Biochemist: The target is a PUA domain-containing protein from unclassified Candidatus Bathyarchaeota: MKILAKAEAINSFAKLFDAELNLDERFVVKRANRYFLLNRELKELAKACEKWLYVGTYLGKVKGGEFHPSFPLLFMIAEKAKNKITVDDKSAWLFVCGRDLFKEGILKIEGSRRKGDYTLVFNRYGECLGYGQIVKDLEKLKGGFAVKNLLDIGDFLRRERPRSSRSLKF

The starting binder is: MSFLEKILSKAVEKYKGVEIDDDDELFNLLYFAAQVGSSKIKSKKVEISPPDDKGQFVAKDKN

Structural biologist: Every structure and binding outcome here is a computed prediction, not a measurement.

Biochemist: The binder's Y31 rests on target P72 and F75, and its V58 on target V55. Do Y31→F and V58→A strengthen its hold?

Structural biologist: No, predicted binding stays roughly where it was, so the start remains the incumbent. F31 keeps both partners, suggesting the hydroxyl is dispensable, while A58 touches target W52 instead.

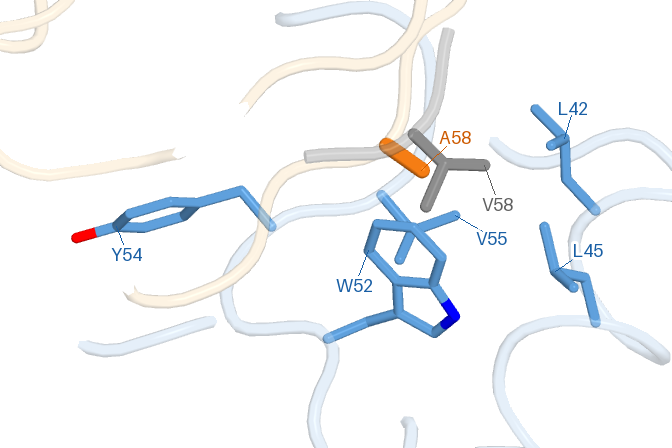
V58→A near target W52 and V55, with the old side chain gray, the new one orange and target residues blue. Throughout, dashed lines are the polar contacts of just the one model drawn; only those that persist from model to model count as bonds in the text.

Biochemist: D24 hydrogen-bonds to target Y58 and touches K61; N28 bonds to target F71's backbone and touches F156. How should D24→M with N28→G rank?

Structural biologist: Far below the incumbent, by prediction. M24 only grazes the target and G28 has no lasting contact. Losing both polar anchors on the second helix probably explains it.

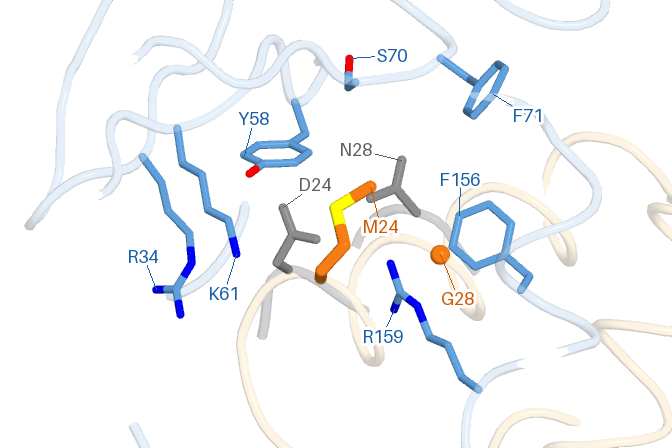
D24→M and N28→G beside target Y58, K61, F71 and F156.

Biochemist: Y15 lies against target F156 and R161, and F57 pairs backbones with target G56. What happens with Y15→F and F57→Y?

Structural biologist: Modelled binding stays put, and neither is kept. F15 switches to target R159, while Y57 preserves the pairing, which needs no particular side-chain atom.

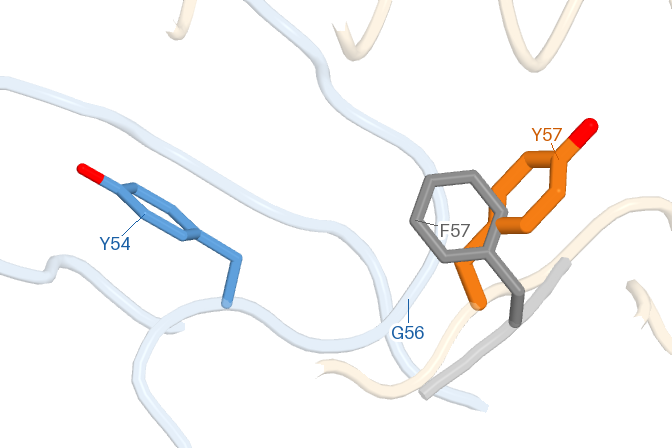
F57→Y beside target Y54 and G56.

Biochemist: E25 touches target F156 and salt-bridges R159; Y31 meets target P72 and F75. I claim E25→D with Y31→F binds better. Agree?

Structural biologist: Agreed, it is predicted to, and becomes the incumbent. The shorter D25 keeps both interactions, F31 adds target F71, and D24 gains a salt bridge to target R34. The helix may sit more snugly, though neither change is isolated.

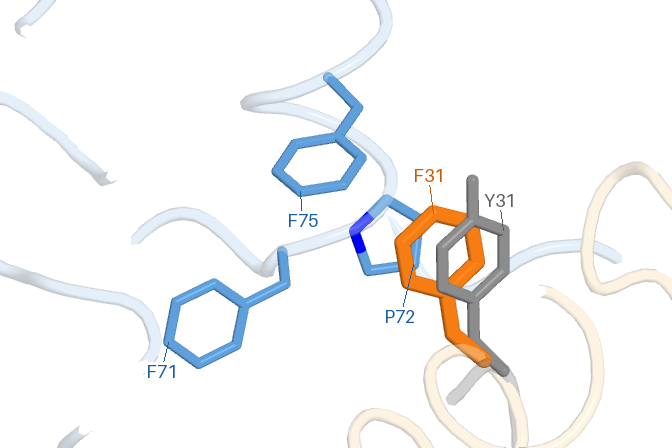
Y31→F among target F71, P72 and F75.

Biochemist: D25 holds target R159 and F156, and N28 meets target F71 and F156. Is D25→E with N28→E neutral?

Structural biologist: No, it is computed to be detrimental. The salt bridge and the bond to target F71 survive, but E25 leaves target F156 and F31 loses target F71. Longer acids may fit this space less well.

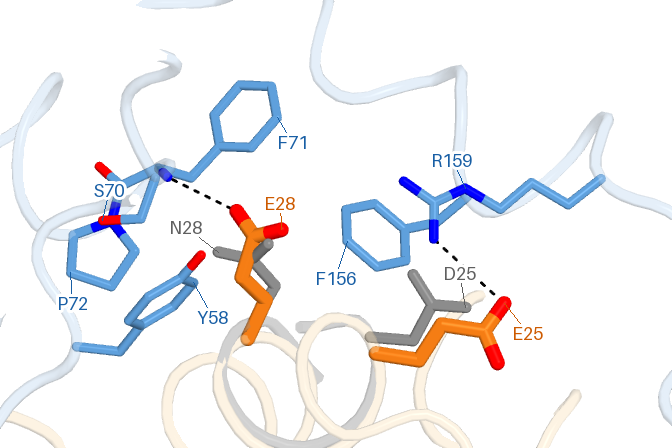
D25→E and N28→E near target S70, F71, F156 and R159.

Biochemist: In the first helix, F3 covers target W93, V96 and L129, and L4 meets target F75, E127 and I153. Do F3→I and L4→K tighten the grip?

Structural biologist: No, expected binding hardly moves, so the incumbent stands. I3 shifts to target Y125, while I7 picks up target V96. K4 keeps leucine's partners, plausibly through its hydrocarbon stem.

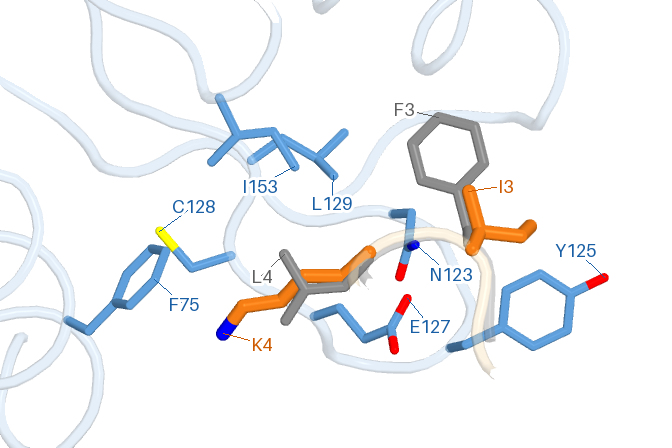
F3→I and L4→K near target F75, Y125, E127 and I153.

Biochemist: L8 touches target I153, and Y15 lies on target F156 and P162. Where does L8→Y with Y15→K rank?

Structural biologist: Far below the incumbent in the predictions. Y8 finds no stable partner, K15 merely brushes target F156, and K14 loses bonds to the target backbone. The first helix seems to lose hydrophobic support at both positions.

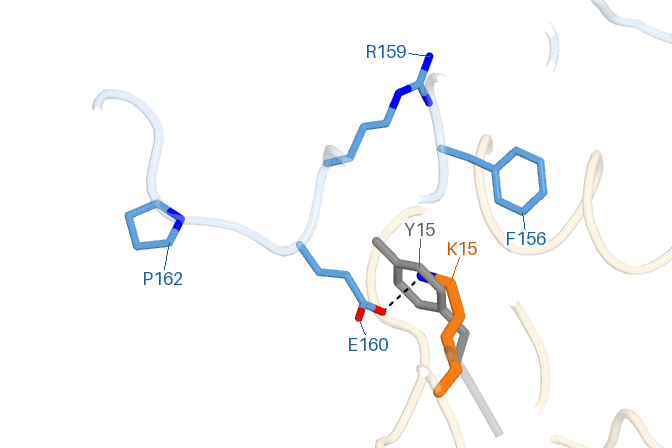
Y15→K near target F156 and P162.

Biochemist: F3 sits on target W93, V96 and L129. Q56 bonds to target N39's backbone and touches L42, G56 and T57. What do F3→Y and Q56→E do?

Structural biologist: Predicted binding decreases. Y3 loses target W93; E56 still bonds to target N39, but loses the backbone bond and T57. Glutamate cannot donate a hydrogen bond as glutamine does, which may contribute.

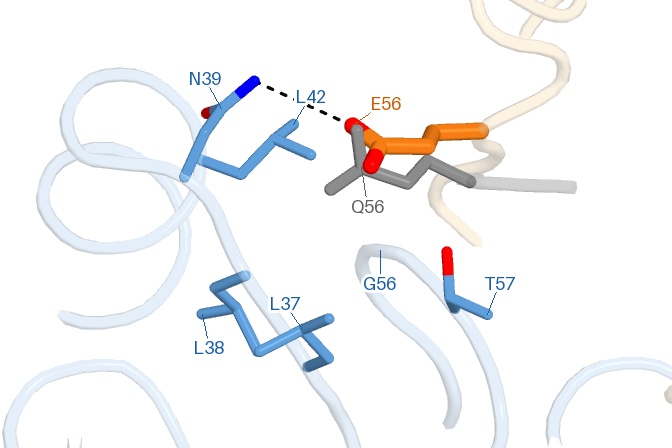
Q56→E beside target N39, L42, G56 and T57.

Biochemist: Two loop residues: K16 grazes target S165, and P51 has no lasting contact. Would you agree that K16→S with P51→F binds better?

Structural biologist: Yes, by prediction, and both enter the incumbent. S16 makes no consistent contact, while F51 reaches E41 and L42 on a target helix. That added packing is the likelier cause, though the changes come together.

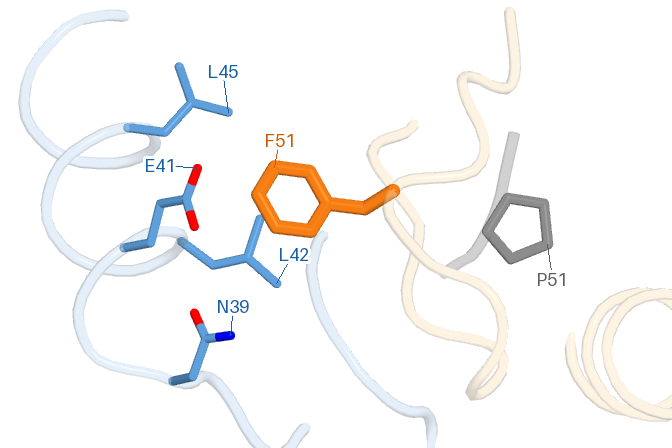
P51→F near target E41, L42 and L45, with the old binder laid onto the new pose.

Biochemist: G17 has no regular target partner, and D25 pairs with target R159 beside F156. Is G17→L with D25→Q neutral?

Structural biologist: No, it is modelled as severely detrimental. Q25 retains target F156 but loses the salt bridge, and L17 gains nothing. The missing charge probably matters, and replacing glycine may also strain the loop.

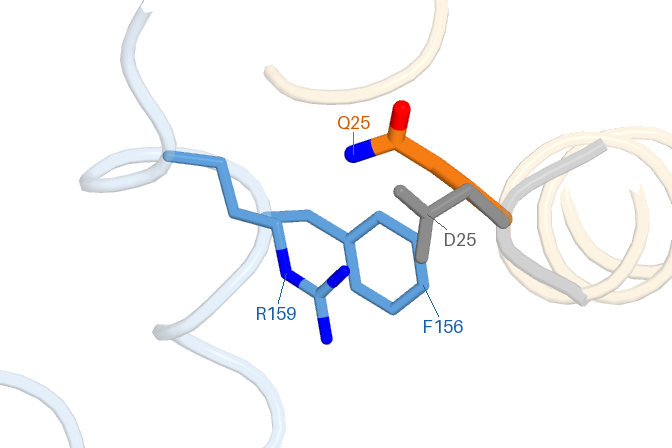
D25→Q beside target F156 and R159.

Biochemist: L4 meets target F75, E127 and I153; A59 pairs backbones with target L53 and Y54. Do L4→K and A59→R strengthen binding?

Structural biologist: No, predicted binding gets much weaker, and the binder shifts. K4 keeps only target F75, and R59 loses the strand pairing. Since L4→K appears tolerated in an earlier design, I suspect the bulky arginine.

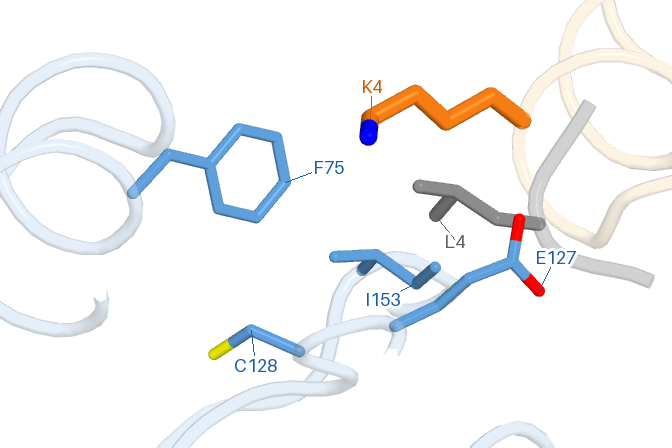
L4→K near target F75, E127 and I153.

Biochemist: L4 has those same partners, and F31 nestles against target F71, P72 and F75. How does L4→Y with F31→V rank?

Structural biologist: Far below the incumbent, with the modelled binder again displaced. Y4 keeps leucine's packing and bonds to target C128's backbone, but V31 reaches only target P72. Valine is probably too small for this aromatic patch.

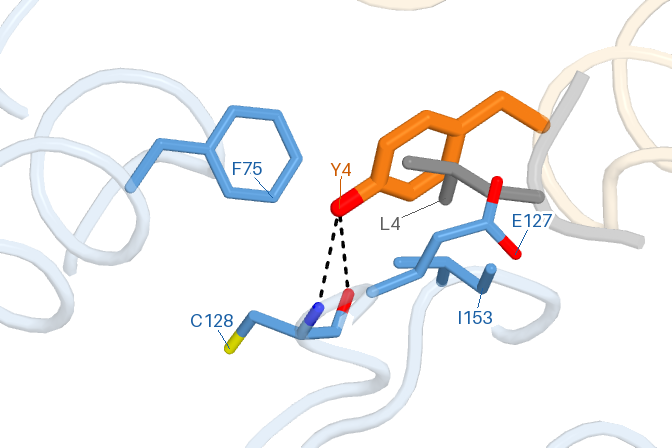
L4→Y beside target F75, E127, C128 and I153.

Biochemist: N28 bonds to target F71 and touches S70 and F156; F57 lies on target F36, Y54 and G56. What follows from N28→S and F57→L?

Structural biologist: Computed binding decreases sharply. S28 keeps only target F156, perhaps being too short to bond with F71. L57 retains its backbone pairing but packs only against target Y54, and F51 loses its contacts.

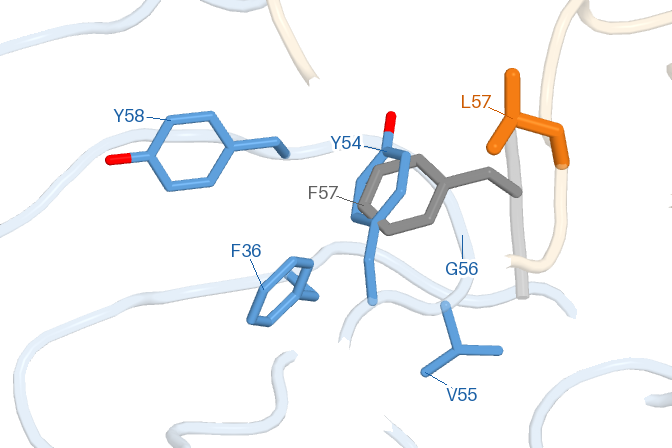
F57→L near target F36, Y54 and G56.

Biochemist: K40 has no lasting contact, and K60 lies against target K51 and W52. My claim is that K40→S with K60→L binds better.

Structural biologist: The predictions agree, making this the incumbent. S40 stays off the target, L60 keeps the same partners, and F51 adds target L45. Leucine may suit the tryptophan while removing repulsion from the target's lysine, but I cannot exclude a role for S40.

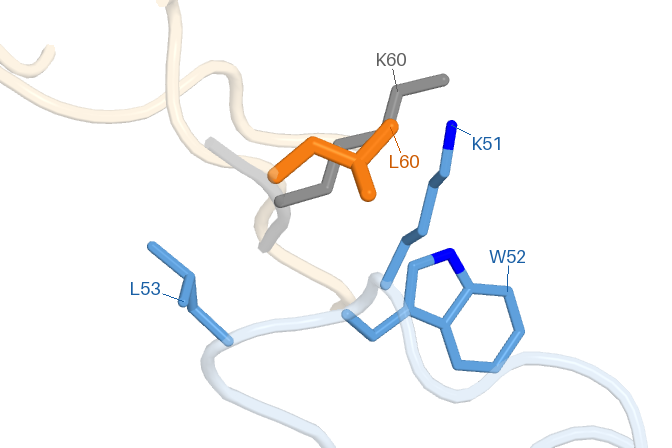
K60→L beside target K51, W52 and L53.

Biochemist: F3 covers target W93, V96 and L129, and L29 touches target F156. Is F3→D with L29→I neutral?

Structural biologist: No, it is predicted to be detrimental. I29 keeps its partner, but D3 abandons the hydrophobic patch and only skims target N123, Y125 and E127. An acid probably suits neither that patch nor the nearby glutamate.

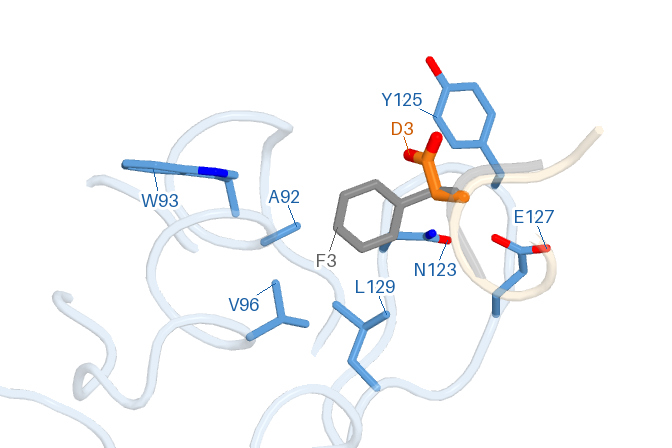
F3→D near target W93, V96, E127 and L129.

Biochemist: F57 pairs with and rests on target G56; L60 meets target K51 and W52. Do F57→W and L60→I improve the hold?

Structural biologist: No, expected binding weakens. W57 keeps only the backbone pairing, I60 loses target K51, and V58 leaves target V55. The new shapes seem to seat the strand less well.

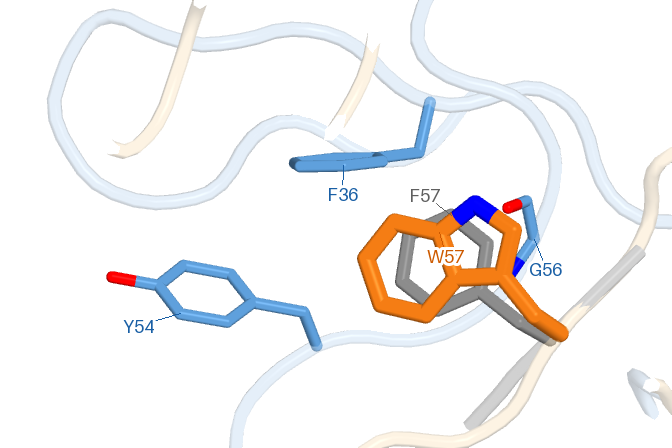
F57→W near target F36, Y54 and G56.

Biochemist: A11 grazes target F156 and L157; A59 pairs with target L53 and Y54. Where does A11→V with A59→V rank?

Structural biologist: Below the incumbent, as modelled. V11 now packs against both partners and V59 keeps its pairing, but I7, L8 and V58 each lose a contact. Extra bulk may push these neighbors away.

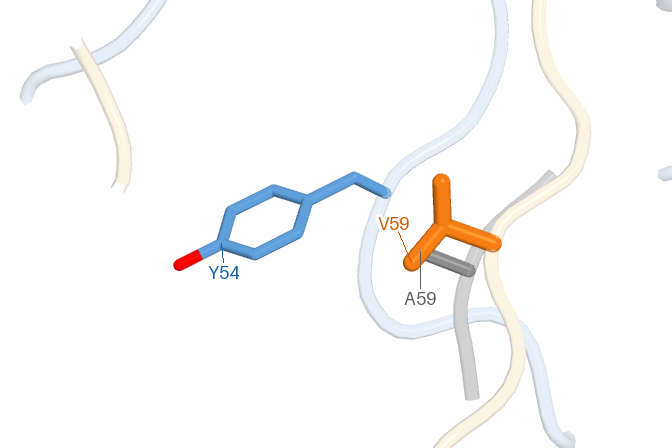
A59→V beside target Y54.

Biochemist: K14 bonds to the backbone of target F156, L157 and R159, and L29 touches target F156. What happens with K14→D and L29→M?

Structural biologist: Predicted binding stays put, as does the incumbent. D14 trades those bonds for a salt bridge to target R161, which may compensate, and M29 keeps its partner.

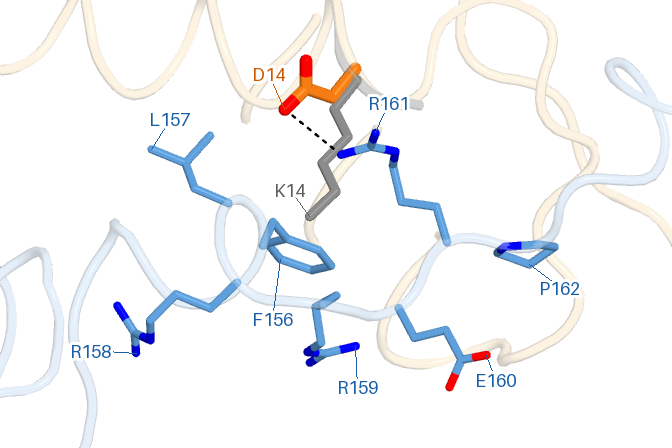
K14→D near target F156, L157, R159 and R161.

Biochemist: D23 hydrogen-bonds to target Y54, and D25 salt-bridges target R159. Suppose I claim D23→L with D25→M binds better?

Structural biologist: I disagree; it is predicted to bind worse. L23 touches target R34, and M25 touches target F156 and R159, but this packing apparently cannot replace the two polar links.

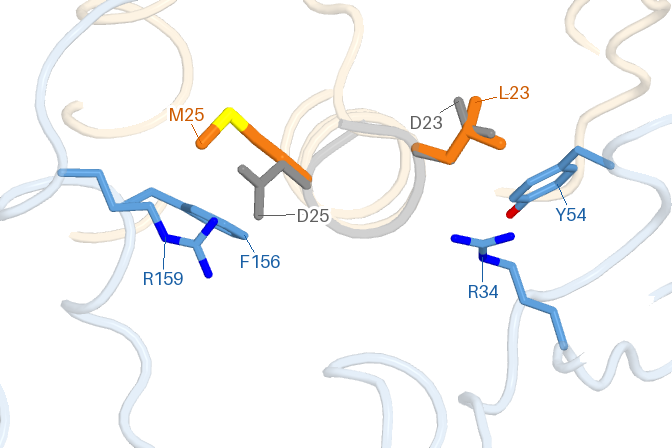
D23→L and D25→M near target R34, Y54, F156 and R159.

Biochemist: Which design is best overall?

Structural biologist: The one carrying K16→S, E25→D, Y31→F, K40→S, P51→F and K60→L. It is predicted to bind far better than the start, with a confidently modelled interface: MSFLEKILSKAVEKYSGVEIDDDDDLFNLLFFAAQVGSSSIKSKKVEISPFDDKGQFVALDKN

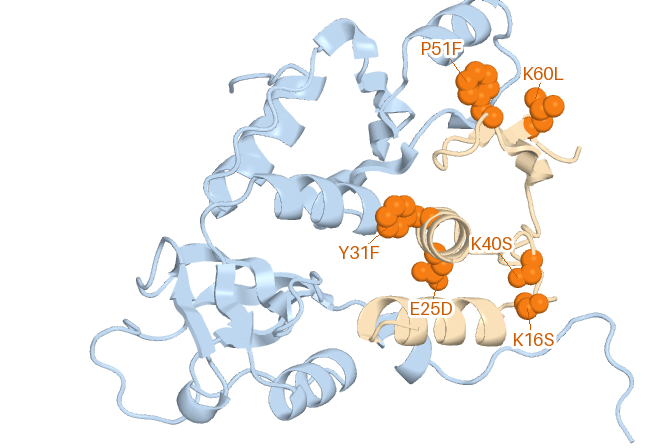
The whole final complex, with the target pale blue, the binder pale orange and side chains that differ from the start as orange spheres.

Biochemist: So what does this target want from a binder?

Structural biologist: The predictions favor two helices covering its hydrophobic surface and a strand pairing with its backbone, although paired changes leave individual roles uncertain.

On the first helix, they favor a nonpolar residue at 3, a hydrocarbon stretch at 4 and a ring at 15, with I7 and L8 against target I153. Position 14 accepts either charge. On the second, they favor D24 facing target R34 and K61, a short acid at 25 for target R159, and N28 for target F71's backbone. F27, F31 and F32 supply aromatic packing.

Around the strand, they favor F51 against the target helix, phenylalanine or tyrosine at 57, alanine at 59 and leucine at 60 beside target W52. They disfavor designs that strip the acids from 23 to 25, replace N28, shrink F31, put an acid at 3 or add bulk at 11 and 59.